# Mutating an antibody Fv against acyl carrier protein

The target was acyl carrier protein from the Terrabacteria group: MSSEEILEKVKAIIVEQLGVADTAVTMEASFIDDLGADSLDIVELVMAIEEEFDIEIPDSDAEKVVTVGDVVDYIKENVQ

The starting Fv, with heavy (H:) and light (L:) chains each numbered sequentially, was: VH: EVTLKESGPALVKPTQTLTLTCTFSGFSLSDKPRIAGWIRQPPGKALEWLANIWKSGKKYYNPSLKNRLTISKDTSKNQVVLTMTNMDPVDTATYYCARSYKRSFDVWGQGTMVTVSS VL: DIQMTQSPSSLSASVGDRVTITCLASEDISFYLAWYQQKPGKAPKLLIYAAVRLQSGVPSRFSGSGSGTDYTLTISSLQPEDFATYYCQQSRNSSVTFGGGTKVEIK

Co-folded model of the target and the binder:
Amino acid sequence: MSSEEILEKVKAIIVEQLGVADTAVTMEASFIDDLGADSLDIVELVMAIEEEFDIEIPDSDAEKVVTVGDVVDYIKENVQ
Amino acid sequence: EVTLKESGPALVKPTQTLTLTCTFSGFSLSDKPRIAGWIRQPPGKALEWLANIWKSGKKYYNPSLKNRLTISKDTSKNQVVLTMTNMDPVDTATYYCARSYKRSFDVWGQGTMVTVSS
Amino acid sequence: DIQMTQSPSSLSASVGDRVTITCLASEDISFYLAWYQQKPGKAPKLLIYAAVRLQSGVPSRFSGSGSGTDYTLTISSLQPEDFATYYCQQSRNSSVTFGGGTKVEIK
Repeated sequence: MSSEEILEKVKAIIVEQLGVADTAVTMEASFIDDLGADSLDIVELVMAIEEEFDIEIPDSDAEKVVTVGDVVDYIKENVQ
Repeated sequence: EVTLKESGPALVKPTQTLTLTCTFSGFSLSDKPRIAGWIRQPPGKALEWLANIWKSGKKYYNPSLKNRLTISKDTSKNQVVLTMTNMDPVDTATYYCARSYKRSFDVWGQGTMVTVSS
Repeated sequence: DIQMTQSPSSLSASVGDRVTITCLASEDISFYLAWYQQKPGKAPKLLIYAAVRLQSGVPSRFSGSGSGTDYTLTISSLQPEDFATYYCQQSRNSSVTFGGGTKVEIK
């Protein structure tokens, strides 16, 4: 699965959960600073990503996530 | 409508191995990512989680019981199977299978009572 | 292994009462908490996921709150059908833990 394919799926989740515009969701966008997510939003995003991609995201890995690109890269490394 | 049903023996002798099967209906294990799990409840006691299996086949076990438990799936039969070795009377309980969504068990089977006695 | 301490273990209440049930985790579980209702002879029913989110079909008198290690289930106005046992459940790690349960009985 390509980074572009992953980004499109991740973008759909972010838009639905955070109510942000498609154009705001870039690889460089920070969940907290640019997309307005709080800590509960991050937990819900993690759970939605786990369901979409059939991966587990341990809390230690989730804590390191800052940007949309961090999530896309994590998924690329962990999806079968 | 998604439903789950547990099947297996109602009576097991001490030291024997218990095998329980959970059959999904209205939902395919090959469809969207889902986690299946097993939970037990001794009569009058609290719920105790046993094991989870992801669609990918990744498995997680209750650490206190890890050496006695095996969880597996058969996607062609739409089934998840739990095996528990060396049964003891303290393992007498109702055994539930459940589907996990957003790390919570949103659909449960009706449960099957397993009695362990001589 | 994350321990869940649920309190009280039982309580008596009347229809219309506000009921509060507490779960304490032995370490930060970061909103990875669910609440279940169980009636005698029945499987548990999911009420709340992600500590605060109401499961579809669950009445709005149920609410969840809390963060970190401290979480609360509130029933704002107890109804006859709410007399049951309630369980919390953490799922922060790949290991799942349930609380000991709280039995809510008619006063």

All structures and binding outcomes here came from calculation, not from experiment.

## Variant 1: L:S30F + L:R53Y

L:S30F + L:R53Y was predicted to diminish binding, so the starting design remained the reference. L:R53 had formed a salt bridge with target E44. Tyrosine hydrogen-bonded to that glutamate and packed against target L40, but offered no complementary charge. Since L:30 only grazed target V43 before and after, the lost salt bridge was the likelier cause.

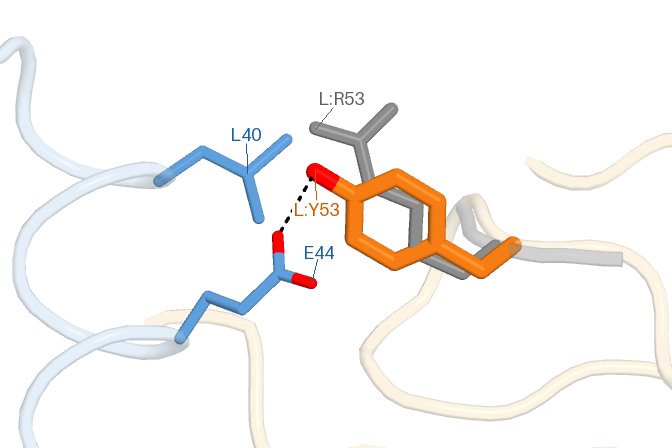
L:R53Y is shown with the old side chain in gray, the new one in orange, and target L40 and E44 in blue. Dashes in these pictures mark polar contacts in a single prediction; a bond that most other predictions lack is treated as absent in the text.

## Variant 2: H:P33G + L:S30N

H:P33G + L:S30N ranked better and became the reference. In CDR-H1, H:P33 had rested against target E51, whereas glycine only brushed E51 and D54. L:30 stayed at the fringe of target V43, and L:V52 lost its packing with target L40. Glycine may have let the loop relax, but the contacts did not explain the gain.

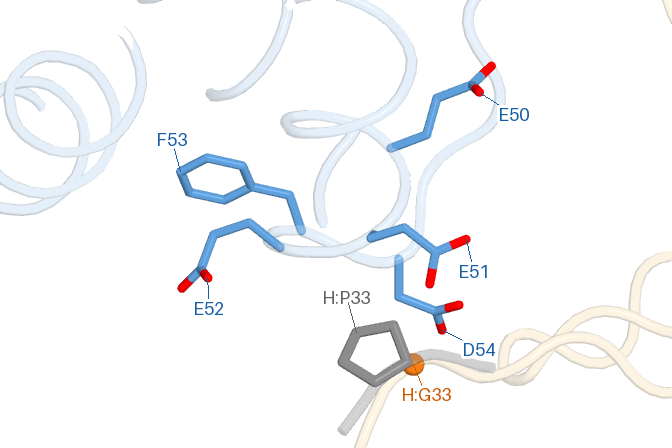
H:P33G is shown beside target residues E50 through D54.

## Variant 3: H:K58N + L:R92N

The calculation disfavored H:K58N + L:R92N, and the pair was dropped. H:K58 in CDR-H2 had formed a salt bridge with target E56, while L:R92 in CDR-L3 had bridged to target D59 and E63. The shorter, neutral asparagines lost these interactions, leaving only a glancing contact between L:N92 and D59. Removing positive charge opposite acidic residues probably mattered, though neither mutation was tested alone.

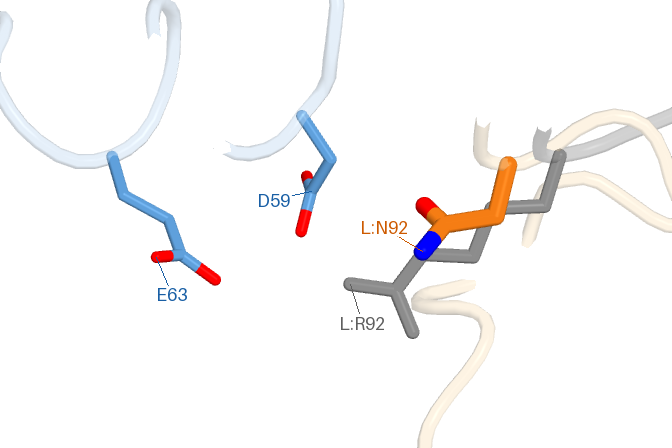
L:R92N is shown with target D59 and E63.

## Variant 4: H:K55S + H:Y60T

H:K55S + H:Y60T left predicted binding about the same, and the reference stood. Within CDR-H2, serine replaced lysine's packing against target D54 with a hydrogen bond, while threonine lost tyrosine's hydrogen bond and packing with target E56. Target E51 also lost its salt bridge to H:R34 and its hydrogen bond to the H:K102 backbone. The new hydrogen bond and renewed packing of L:V52 against target L40 may have compensated.

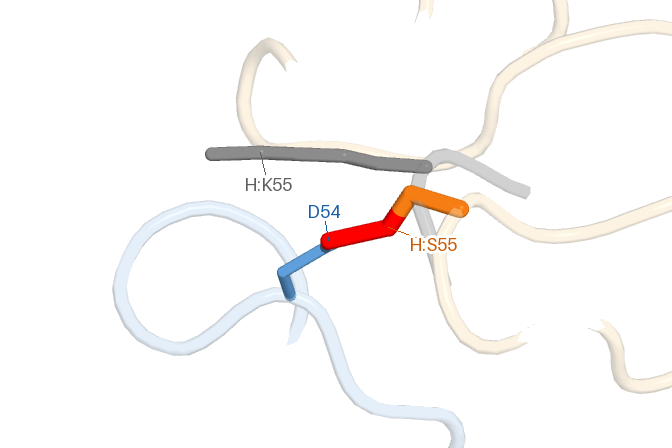
H:K55S is shown next to target D54.

## Variant 5: H:W54R + H:Y60D

H:W54R + H:Y60D ranked about level with the reference and was not kept. H:W54 in CDR-H2 had lain against target I55 and E56. Arginine still packed against E56 and added a hydrogen bond to the I55 backbone. H:D60, however, put a negative charge near E56, where tyrosine had made a hydrogen bond. A gain and a penalty may have cancelled.

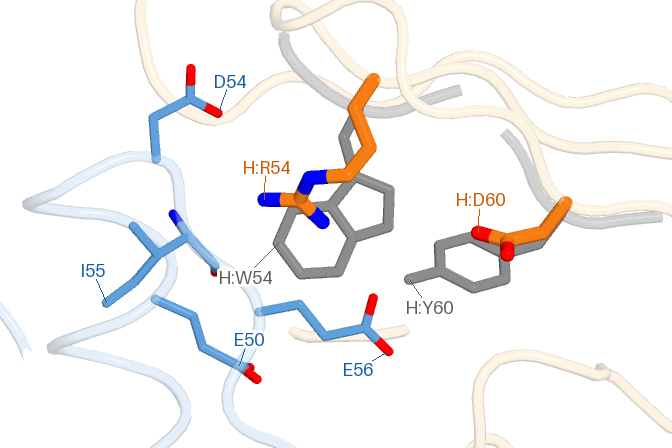
H:W54R + H:Y60D is shown with target E50, D54, I55 and E56.

## Variant 6: L:F31D + L:Y32F

L:F31D + L:Y32F was a far poorer predicted binder and was discarded. In CDR-L1, L:F31 had covered target S39, L40 and V43, and L:Y32 had packed against target V43 and M47. The variant could not be placed reliably on the target, so its contacts were unknown. A carboxylate facing this largely hydrophobic helical patch was a plausible cause, although losing the tyrosine hydroxyl could also have contributed.

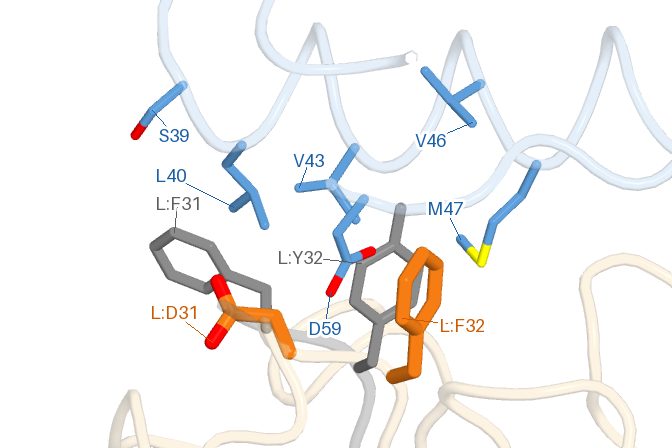
L:F31D + L:Y32F is shown with target S39, L40, V43, V46, M47 and D59.

## Variant 7: H:Y101F + H:K102R

H:Y101F + H:K102R, both in CDR-H3, was predicted to boost binding and became the reference. H:K102 had packed against target M47 and hydrogen-bonded to target E51 through its backbone. Arginine preserved these contacts, added packing against target A48 and E51, and formed a salt bridge with E51, which H:R34 ceased to do. H:F101 touched E51 more lightly than tyrosine had. Arginine's longer reach and broad charged group offered the likeliest explanation, though its effect was not isolated.

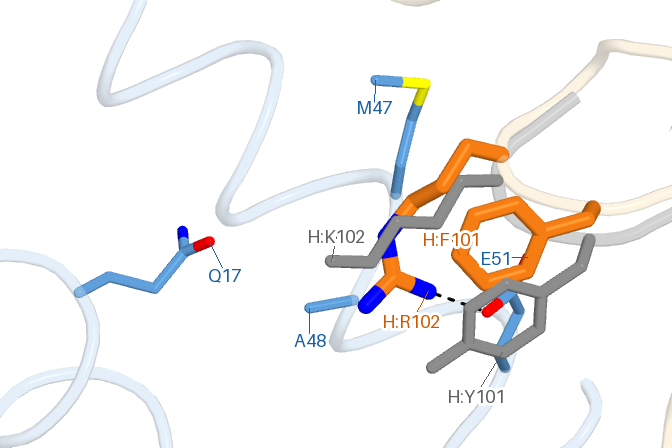
H:Y101F + H:K102R is shown with target Q17, M47, A48 and E51.

## Variant 8: H:F101Y + L:R92P

The calculation had no clear preference for H:F101Y + L:R92P, so the reference was retained. The restored tyrosine packed against and hydrogen-bonded to target E51, while H:R102 lost some of its hold on target A48 and E51. Proline gave up the salt bridges to target D59 and E63, but its backbone hydrogen-bonded to that of D59. L:N30 and L:Y32 also gained contact with D59, perhaps offsetting the lost charge.

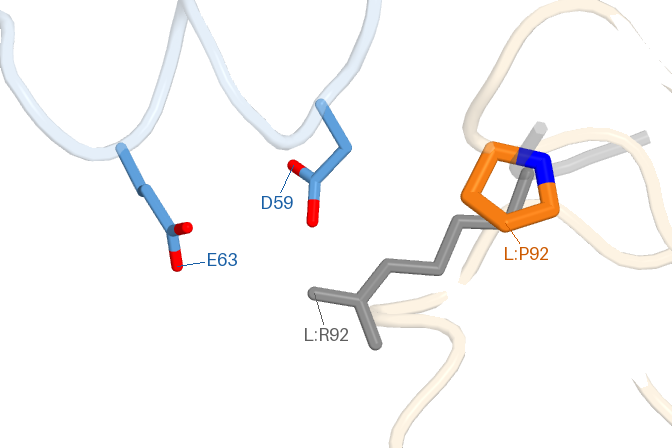
L:R92P is shown near target D59 and E63.

## Variant 9: H:I35K + H:W54R

With H:I35K + H:W54R, the Fv was predicted to bind more tightly, and both mutations were carried forward. H:W54 had packed against target E50 and E56. Arginine instead formed a salt bridge with target D54, hydrogen-bonded to the D54 and I55 backbones, and packed against I55. This chemistry seemed well suited to an acidic loop with accessible carbonyls, and unlike in variant 5, H:Y60 was intact. H:35 made no persistent contact before or after, although its added charge might have helped.

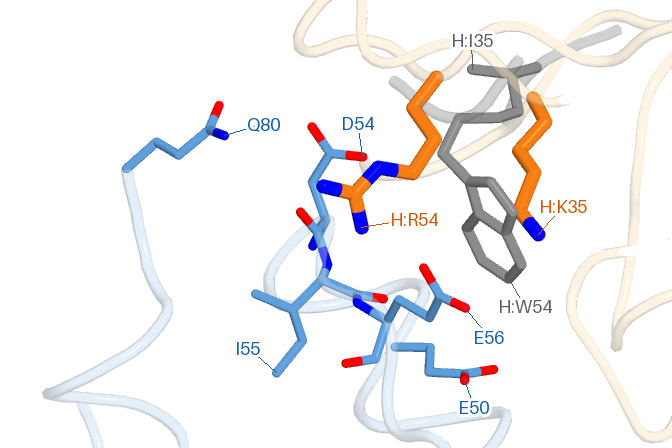
H:I35K + H:W54R is shown with target E50, D54, I55, E56 and Q80.

## Variant 10: H:R103W + L:F31Y

H:R103W + L:F31Y ranked far worse and was rejected. H:R103 in CDR-H3 had packed against target M47, formed a salt bridge with target E50 and hydrogen-bonded to the target I57 backbone. Tryptophan packed against and hydrogen-bonded to M47 and E50, but lost the charge pairing and the link to I57. L:Y31 kept target L40 and V43 but lost S39. The pose shifted as well, rearranging CDR-H1 and CDR-H2 contacts, which suggested that the new side chains fitted the original arrangement poorly.

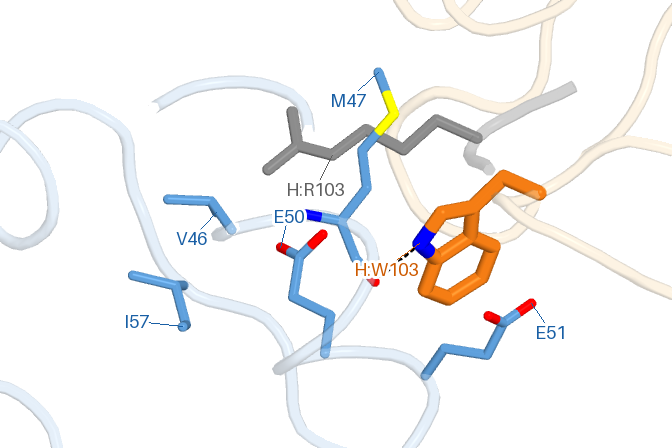
H:R103W is shown among target V46, M47, E50, E51 and I57.

## Variant 11: H:K32E + H:F101M

Weaker binding was predicted for H:K32E + H:F101M, leaving the reference in place. H:K32 in CDR-H1 had formed a salt bridge with target E52 despite lying near target K9, whereas glutamate made no lasting contact. H:M101 packed against target E51, which gained a salt bridge to H:K35 but lost its bridge to H:R102 and its backbone hydrogen bond to H:G33. Either the charge reversal or this reshuffling could have been responsible.

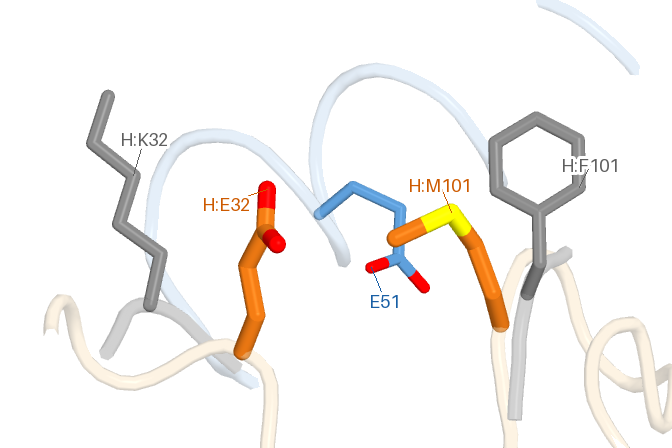
H:K32E + H:F101M is shown near target E51, with the old binder laid onto the new pose.

## Variant 12: H:K32S + H:K55G

H:K32S + H:K55G was disfavored by the calculation and set aside. Serine lost the salt bridge to target E52, and the backbone hydrogen bond between H:G33 and target E51 again disappeared. H:55 only skimmed target D54 as either lysine or glycine. Together with variant 11, this suggested that H:K32 helped hold its loop against the target.

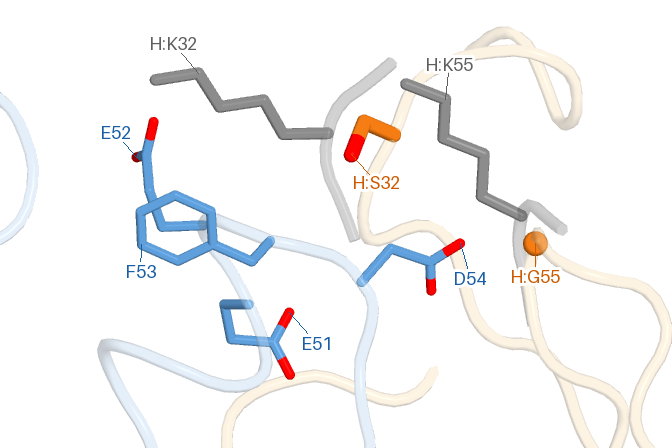
H:K32S + H:K55G is shown beside target E51, E52, F53 and D54.

## Variant 13: H:Y60T + L:V96P

Predicted binding was essentially unchanged by H:Y60T + L:V96P, and neither mutation was adopted. Threonine again lost the hydrogen bond and packing with target E56, and H:R54 lost its salt bridge to target D54. L:96 in CDR-L3 had no stable target contact in either form. The contacts did not explain why these losses were tolerated.

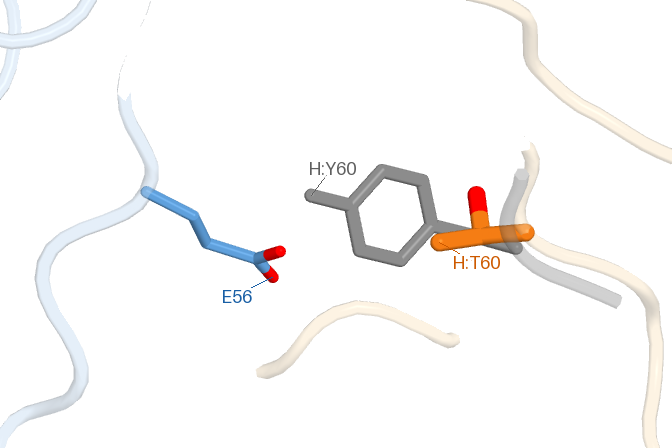
H:Y60T is shown with target E56.

## Variant 14: H:Y60E + L:S94D

H:Y60E + L:S94D roughly tied with the reference and did not replace it. H:Y60 had engaged target E56 and L:S94 had just reached it, but neither acidic replacement held a target contact. H:R54 also stopped packing against target I55. The tyrosine's contacts appeared dispensable, and the new carboxylates may have avoided repulsion by facing solvent.

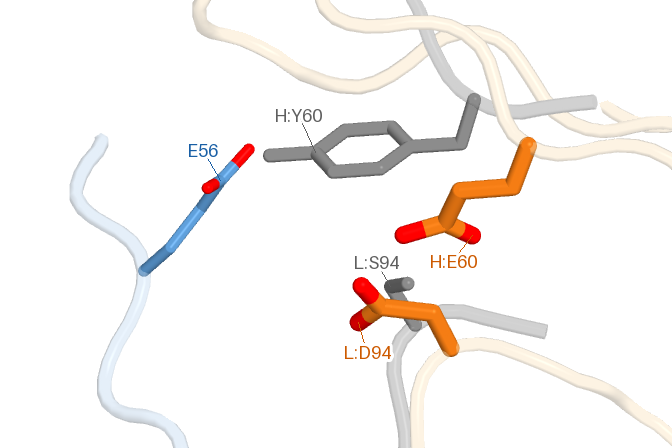
H:Y60E + L:S94D is shown around target E56.

## Variant 15: H:R102W + L:Q55E

H:R102W + L:Q55E gave a poorer predicted binder and was not retained. Tryptophan kept arginine's packing and backbone hydrogen bond and even reached target E44, but could not form the salt bridge with target E51. H:G33 also lost its hydrogen bond to E51. L:55 in CDR-L2 remained out of steady contact while gaining a negative charge. Broader packing apparently did not make up for a poorer charge match.

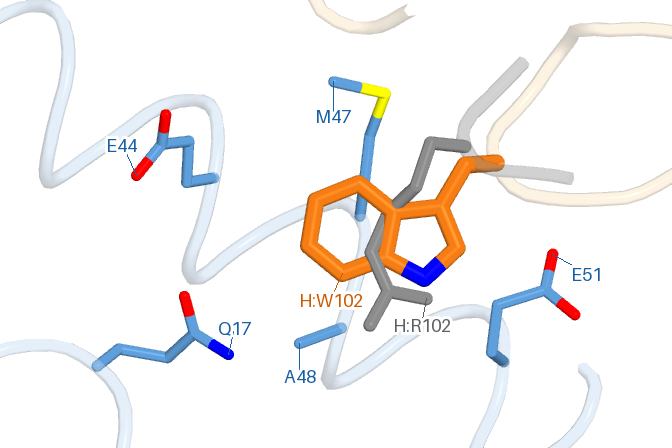
H:R102W is shown with target Q17, E44, M47, A48 and E51.

## Variant 16: H:G33R + L:R92Y

H:G33R + L:R92Y was predicted to bind more weakly, so the reference stayed. H:R33 lost glycine's backbone hydrogen bond with target E51 and found no stable partner. L:Y92 still packed against target D59 but traded a salt bridge for a hydrogen bond. The E51 salt bridge passed from H:R102 to H:K35. New hydrogen bonds from H:S56 to target D54 and from L:N30 to D59 seemingly fell short of covering the losses.

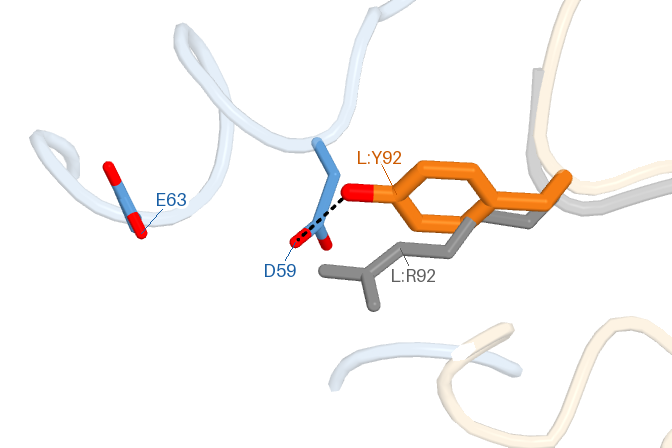
L:R92Y is shown beside target D59 and E63.

## The final design

The best design was variant 9, which ranked far better than the start. It carried H:P33G + H:I35K + H:W54R + H:Y101F + H:K102R + L:S30N, and its interface was predicted with confidence.

Its sequence was: VH: EVTLKESGPALVKPTQTLTLTCTFSGFSLSDKGRKAGWIRQPPGKALEWLANIRKSGKKYYNPSLKNRLTISKDTSKNQVVLTMTNMDPVDTATYYCARSFRRSFDVWGQGTMVTVSS VL: DIQMTQSPSSLSASVGDRVTITCLASEDINFYLAWYQQKPGKAPKLLIYAAVRLQSGVPSRFSGSGSGTDYTLTISSLQPEDFATYYCQQSRNSSVTFGGGTKVEIK

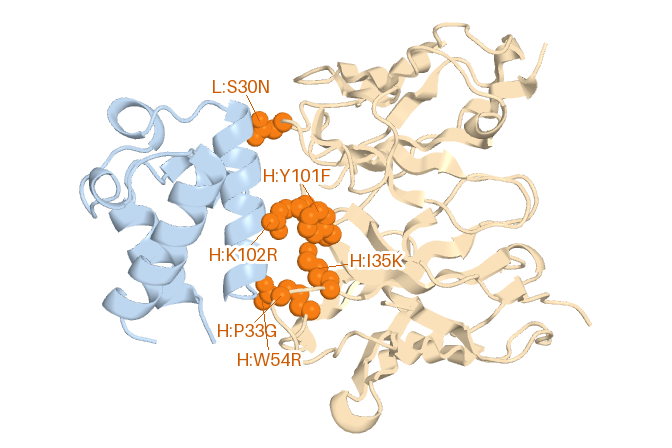
The whole final complex is shown with the target in pale blue, the binder in pale orange, and side chains that differ from the start as orange spheres.

## What this target wanted from a binder

The predictions favored positive side chains placed within reach of particular target carboxylates. At the center, H:R102 paired with target E51 and H:R103 with target E50, both also packing against target M47, while H:R54 engaged target D54 and the adjoining backbone. Around them, H:K32, H:K58, L:R53 and L:R92 paired with target E52, E56, E44 and D59, respectively.

The favored designs also kept aromatic L:F31 and L:Y32 over the hydrophobic patch of target L40, V43 and M47, and had glycine at H:33, whose backbone bonded to target E51 in the final model. H:60 appeared permissive, accepting threonine, aspartate and glutamate without a net change in rank.

The predictions argued against putting negative charge on the hydrophobic patch, replacing the CDR-H3 arginines with tryptophan, or removing the outer salt bridges, although L:R92P was tolerated when other contacts to target D59 formed. Because mutations always came in pairs, these preferences for individual positions remained inferences.